# Designing a minibinder for dTDP-4-keto-6-deoxy-D-glucose epimerase

The target is dTDP-4-keto-6-deoxy-D-glucose epimerase, a nucleotide-sugar enzyme from Nocardiaceae.

Target sequence: MRIRELAISGAWEFVPQLHGDSRGYFAEQFKVSEFERAVGRPFDLRQVNTSTSAAGVLRGIHYTEDPPGQAKYVTCLRGAFLDVVVDLRPNSPTFGQWDSVIIDGTQRNSVFVAEGLGHALLSLADDSTTTYLCSLEYTPEFDRDLDAFDPDLGIDWPTTDLDGNPLTYIRSAKDQVAPSFRDTFHLSATDH

Starting minibinder, 63 residues: MKELTPEQEREFFEFIREYMEERGLKNMSLFTFVRFLREKYPGSEEIDVEELWERFREFVRSL

Computed backbone of the complex, before any changes:
């Protein structure tokens, strides 16, 4: 398994070895020993989710108030996503910055997202499917959103899929009305 | 200070680009951009940050 930390501390990419033959392939998607060796702590698995998305579906930015926080281990099983991680930890040297990884069903790669980080997925193909491990069961009172198009975050969302075809962004009503970064963290342009 | 000079602006944008490259950052946030502006140019509080930010975004696109 090839493992690297992203430019945002606490975010990691995991790329499994695929073992193929005439029947298909096998991959070890998550190994406790490999995770603990790389990240330096156990993953406290509490829930596993699956989602399937049409091309252009954008989910996020989502985060959990910390405490308690929620860590995620997000794997693409089919299709492709742009997986975006945003640093929402106010005392971090990269607060308000983001990084991204393309995750796809060919590589079967995963992104680990530590507690305190925001997360978003943009589907780059129809029937794109993720499964993700969560360190917290569904706890809506701590669920939070940020506007994915916030100019202060400046996320450079692609307007085309991997083949150059135009994308039309599709967002839930909740995501469409998500608050701004400045309002959430009580920042103003003059405070900087 | 109400504006950076053209030389100061070029130097500031190159500083940000180099900072990003050294750390493998794919982009810069407005928050961190403004923090660097304030640190690098004392008295820059009167600068139109939104206009400068838009020029920086265009600079990055042109690379």

The site on the target combines a strand, G96 to D99, with the helical residues F181 and R182. Loops supply the rest, including A7, P93 to F95, P151 to L153, L187 and H192.

All structures and binding effects described here are computed, and none is measured in a laboratory. Each step makes one mutation in the parent sequence, the best binder up to that point.

## Step 1: F31I

Binder F31, in helix 2, rests against target F95, L187 and H192. What does isoleucine do here?

Prediction: Binding is expected to stay about the same, and the parent sequence is kept. The variant cannot be placed reliably on the target, so the tie does not show that isoleucine reproduces the ring's contacts.

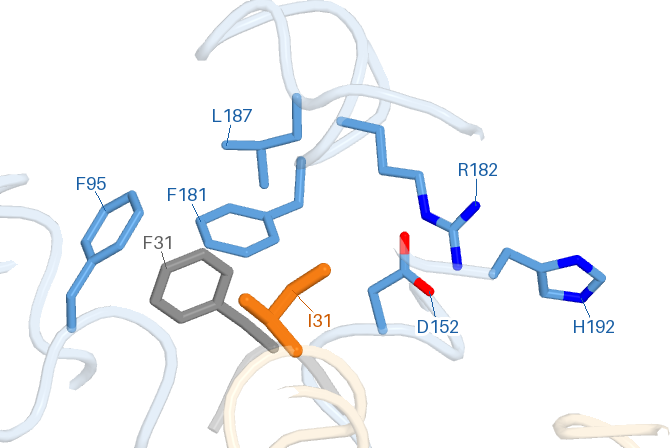
F31I, with the old side chain gray, the new one orange and target residues, including F95, L187 and H192, blue. Dashes in these pictures mark polar contacts in a single prediction; the description keeps to bonds found in a majority of the models.

## Step 2: R38Y

Binder R38, in helix 2, only grazes target A189. How does tyrosine compare?

Prediction: R38Y is predicted to strengthen binding and joins the parent sequence. Y38 lies against target H192, and the meeting of their rings may explain the gain. Binder L25, F31 and R35 also gain contacts with target Q97, D152 and H192, respectively. Binder K26 and T32 lose hydrogen bonds to the target backbone, and E50 loses its salt bridge to target R182.

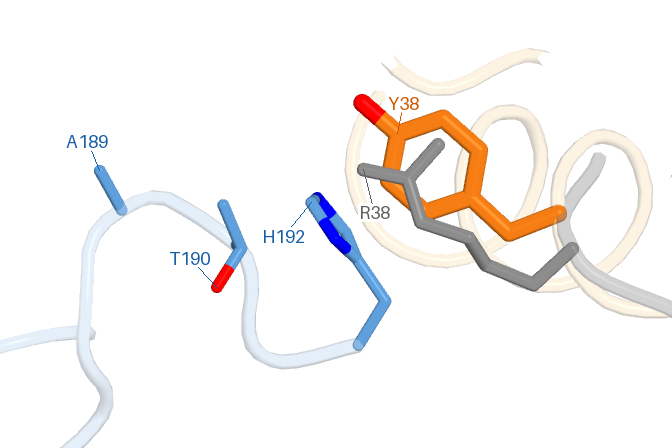
R38Y beside target A189, T190 and H192.

## Step 3: F31A

Binder F31 now nestles among target F95, D152, F181, L187 and H192, with a backbone-to-backbone hydrogen bond to D152. What follows from trimming it to alanine?

Prediction: The variant is expected to be a much weaker binder, so F31 stays. No dependable bound arrangement emerges. A methyl group probably leaves this largely hydrophobic pocket unfilled.

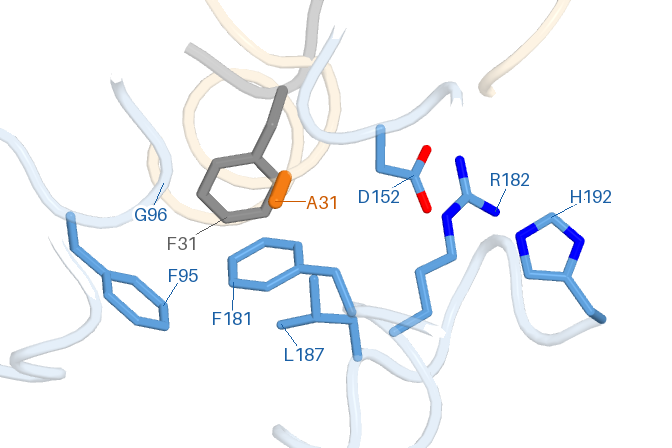
F31A among target F95, D152, F181, L187 and H192.

## Step 4: M28F

Binder M28 sits in a loop, in faint contact with target Q97. What is the effect of phenylalanine?

Prediction: M28F is predicted to weaken binding sharply and is dropped. The binder's placement becomes uncertain, but a rigid ring may not fit where flexible methionine does.

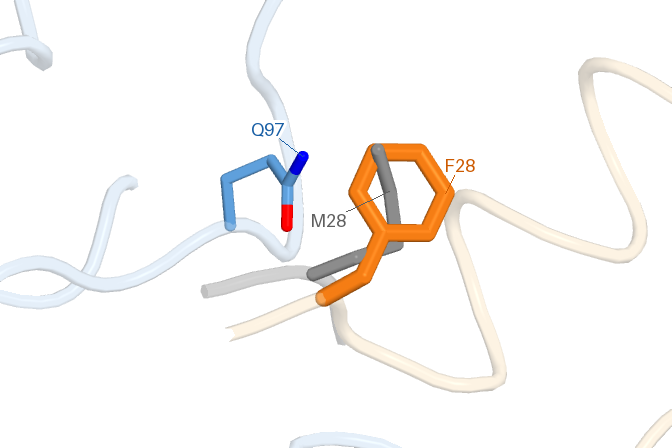
M28F next to target Q97.

## Step 5: M28Y

Tyrosine offers a ring with a hydroxyl group. How does it fare in place of binder M28, at the edge of target Q97?

Prediction: A far weaker binder is expected, and the parent sequence stands. Again the complex is poorly defined. The shared result with phenylalanine suggests that aromatic bulk is the problem.

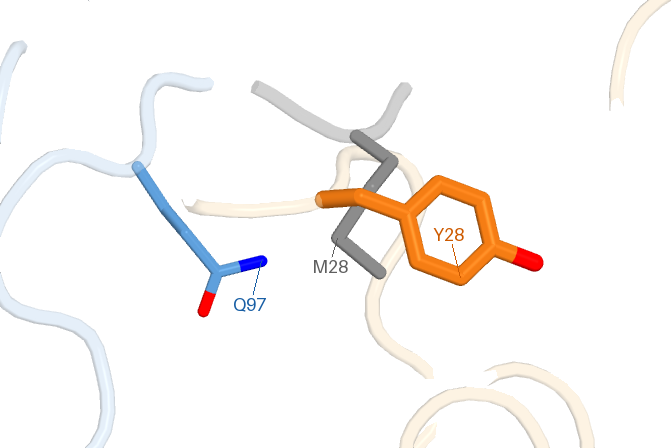
M28Y next to target Q97.

## Step 6: L25A

Binder L25, in the same loop, leans on target A7 and Q97. What happens with alanine?

Prediction: This mutation is predicted to weaken binding greatly, so L25 remains. The variant's contacts cannot be assigned with confidence. Alanine is probably too short to span the gap that leucine fills.

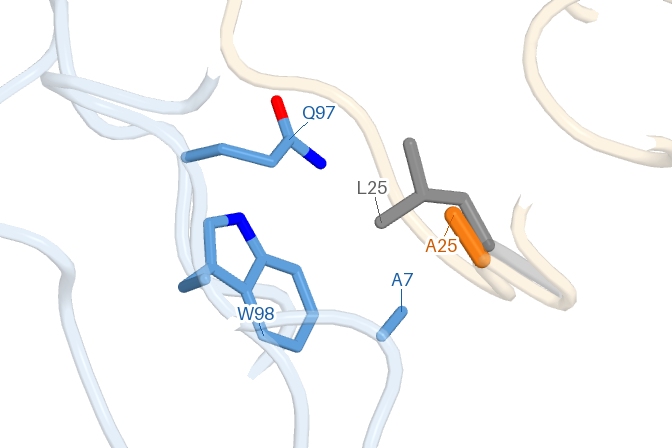
L25A, laid onto the parent's pose, near target A7, Q97 and W98.

## Step 7: L25N

Asparagine is closer to leucine in size, but polar. What if it replaces binder L25 against target A7 and Q97?

Prediction: L25N is expected to be a weaker binder and is set aside. It too lacks a trustworthy placement. The loss is smaller than with alanine, hinting that both size and hydrophobicity matter.

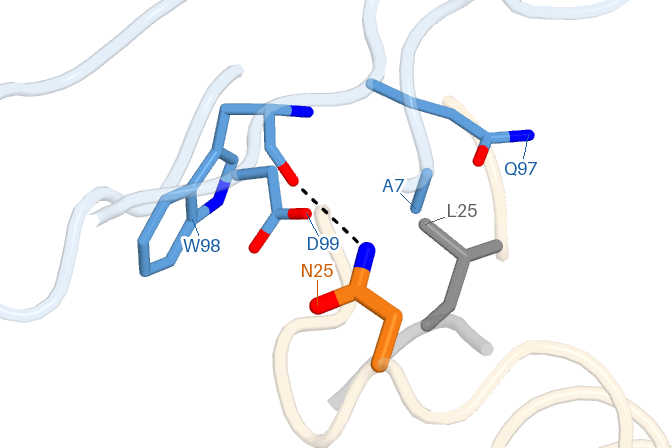
L25N near target A7, Q97, W98 and D99.

## Step 8: L30H

Binder L30, in helix 2, touches target D152, and their backbones share a hydrogen bond. What does histidine change?

Prediction: The variant is expected to be a stronger binder and becomes the parent sequence. H30 makes the same contacts, so these alone do not explain the gain. A polar ring may simply be a better neighbour for acidic D152.

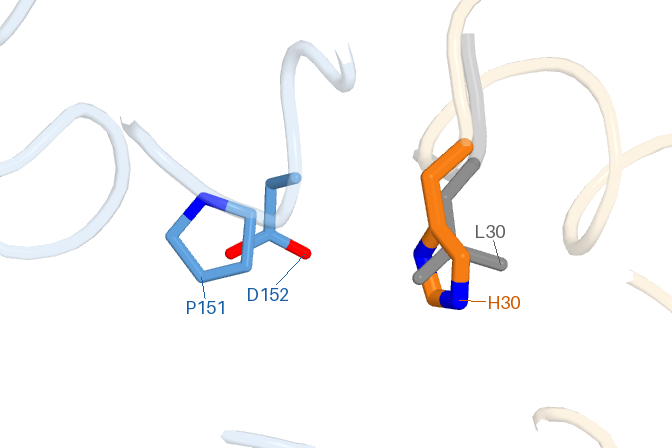
L30H beside target P151 and D152.

## Step 9: W53L

Binder W53, in helix 3, just brushes target G154. How does leucine affect binding?

Prediction: W53L is predicted to weaken binding and is not kept. L53 has no consistent contact with the target, although binder Y38 regains a contact with target H192 that had lapsed. Tryptophan may help support the binder's own fold.

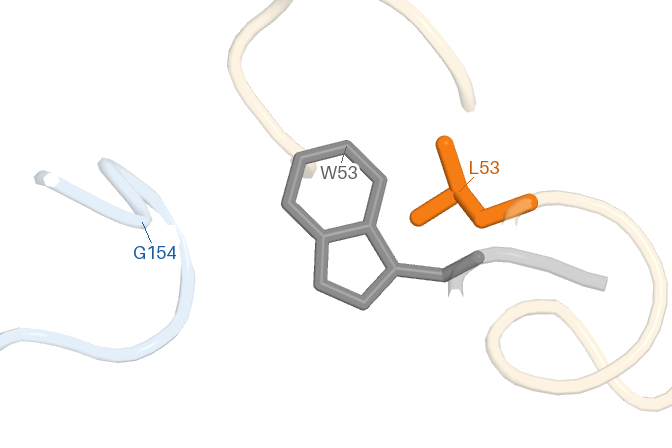
W53L near target G154.

## Step 10: F31L

Binder F31 still sits among target F95, D152, F181, L187 and H192. What results from leucine, which is hydrophobic but has no ring?

Prediction: The result is expected to be a much weaker binder, and F31 is retained. No clear binding mode appears. Hydrophobicity alone seems insufficient in this parent sequence.

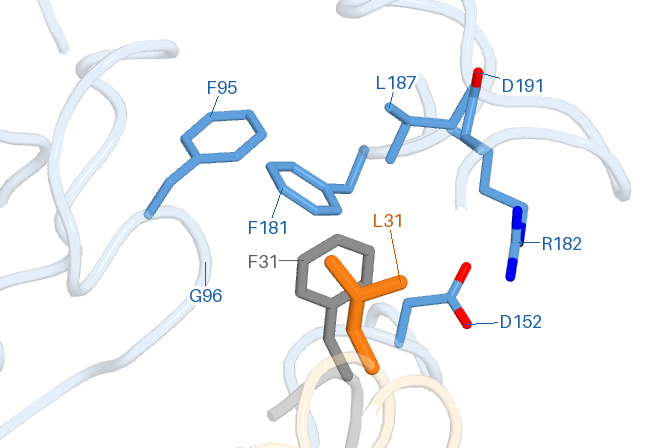
F31L among target F95, D152, F181 and L187.

## Step 11: F31R

The neighbours of binder F31 include acidic D152 as well as nonpolar F95, F181 and L187 of the target. How does arginine fare?

Prediction: F31R is predicted to weaken binding severely and is discarded. Its position on the target is unresolved. Burying a charge probably costs more than any attraction to D152 returns.

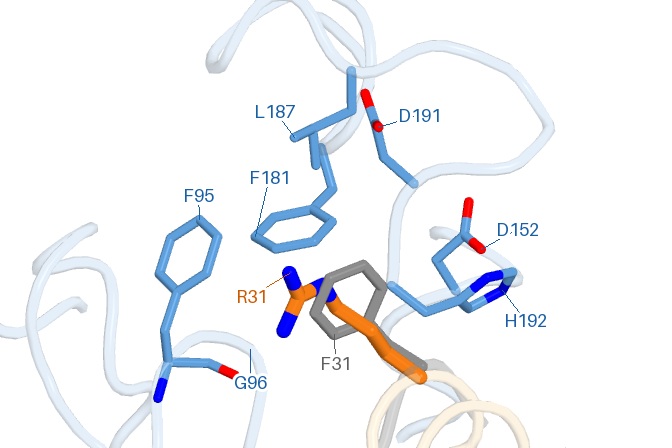
F31R, laid onto the parent's pose, among target F95, D152, F181, L187 and H192.

## Step 12: M28V

Binder M28 now lightly touches target Q97 and W98. What does valine do in this loop?

Prediction: M28V is predicted to strengthen binding and is carried forward. V28 touches the same residues just as lightly, and binder S29 loses a hydrogen bond to target Q97, so the contacts offer no explanation. A compact, branched side chain may steady a loop that rings disturb.

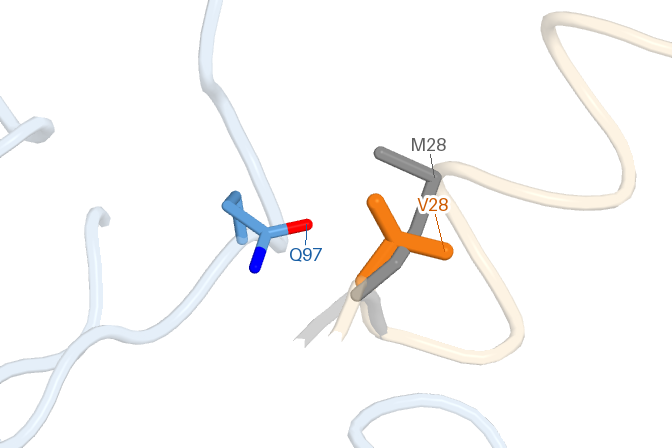
M28V next to target Q97.

## Step 13: R35N

Binder R35, in helix 2, hydrogen-bonds to the backbone of target P93 and F95 and lies against H192. What happens with asparagine?

Prediction: R35N is expected to be a far weaker binder, so R35 stays. N35 still meets H192 but loses the hydrogen bonds, probably because it is too short. Binder L25 and V34 also lose contact with target D99 and H192, respectively.

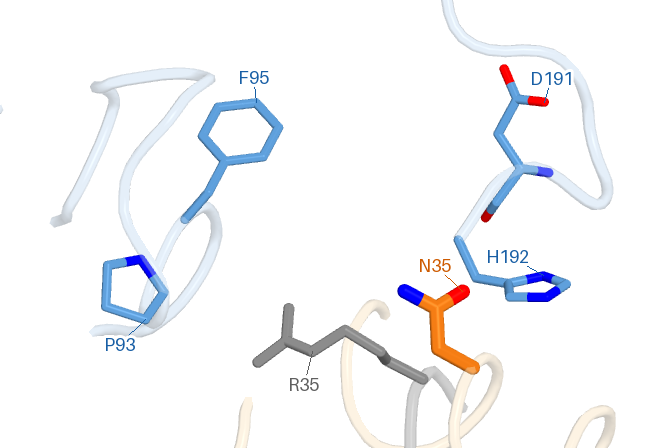
R35N near target P93, F95, D191 and H192.

## Step 14: H30V

Binder H30 rests on target D152, their backbones hydrogen-bonded. What is the effect of valine here?

Prediction: The mutation is predicted to weaken binding greatly, leaving H30 in place. No reliable complex is obtained. Valine branches close to the backbone and may distort the helix or crowd the bond to D152, which leucine and histidine both allow.

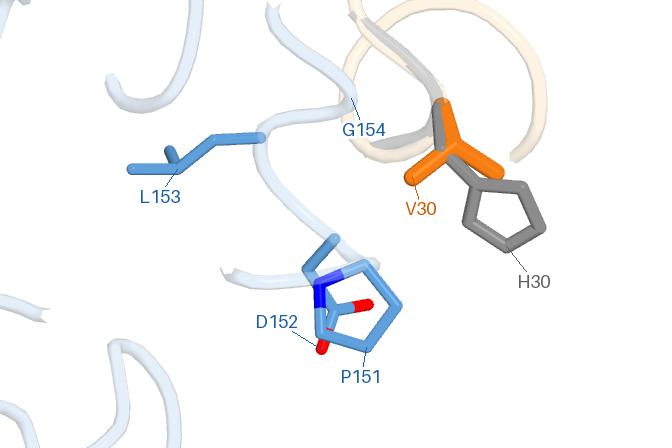
H30V, laid onto the parent's pose, near target P151, D152, L153 and G154.

## Step 15: F31Y

Binder F31 now contacts target F95, G96, D152, F181, L187 and H192. What does the added hydroxyl of tyrosine do?

Prediction: Binding is predicted to be essentially unchanged, and the parent sequence keeps F31. Y31 preserves all these contacts and the backbone hydrogen bond to D152, suggesting that the ring does the work.

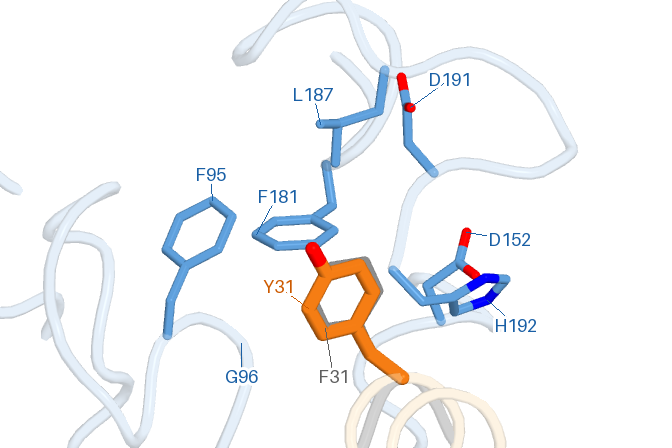
F31Y among target F95, G96, D152, F181, L187 and H192.

## M28V, L30H and R38Y together

The best design of the series carries these mutations and is expected to be a much stronger binder than the start, with a confidently modelled interface.

Final sequence: MKELTPEQEREFFEFIREYMEERGLKNVSHFTFVRFLYEKYPGSEEIDVEELWERFREFVRSL

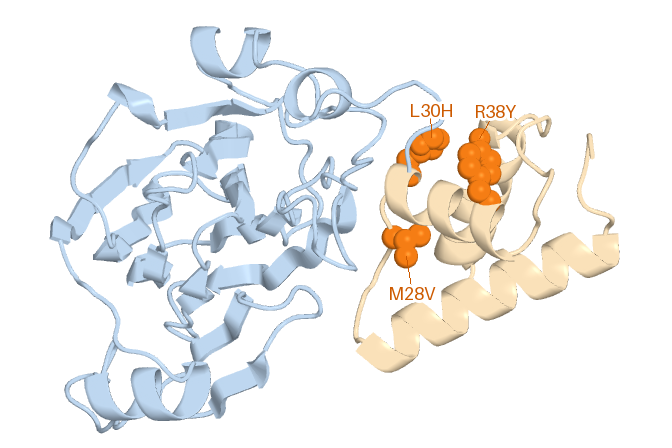
The final complex, with the target pale blue, the binder pale orange and the side chains that differ from the start as orange spheres.

## What this target wants from a binder

The predictions favor phenylalanine or tyrosine at binder position 31, filling the pocket around target F95, F181, L187 and H192. Alanine, leucine and arginine are strongly disfavored there, while isoleucine ties only in the starting design, with uncertain placement. Nearby in helix 2, they favor histidine at 30 over leucine and especially valine, and arginine over the shorter asparagine at 35, where it reaches the target backbone. Tyrosine is preferred to arginine at 38, although its contact with target H192 does not persist in the final model.

In the binder's loop, the predictions favor leucine at 25 over small or polar replacements, and compact valine at 28, where aromatic rings are best avoided. Binder N27, S29 and T32 hydrogen-bond to the target strand at G96 and Q97, though no step varies them. Tryptophan is favored over leucine at 53, which shows, as position 28 does, that a residue with little target contact can still matter to predicted binding.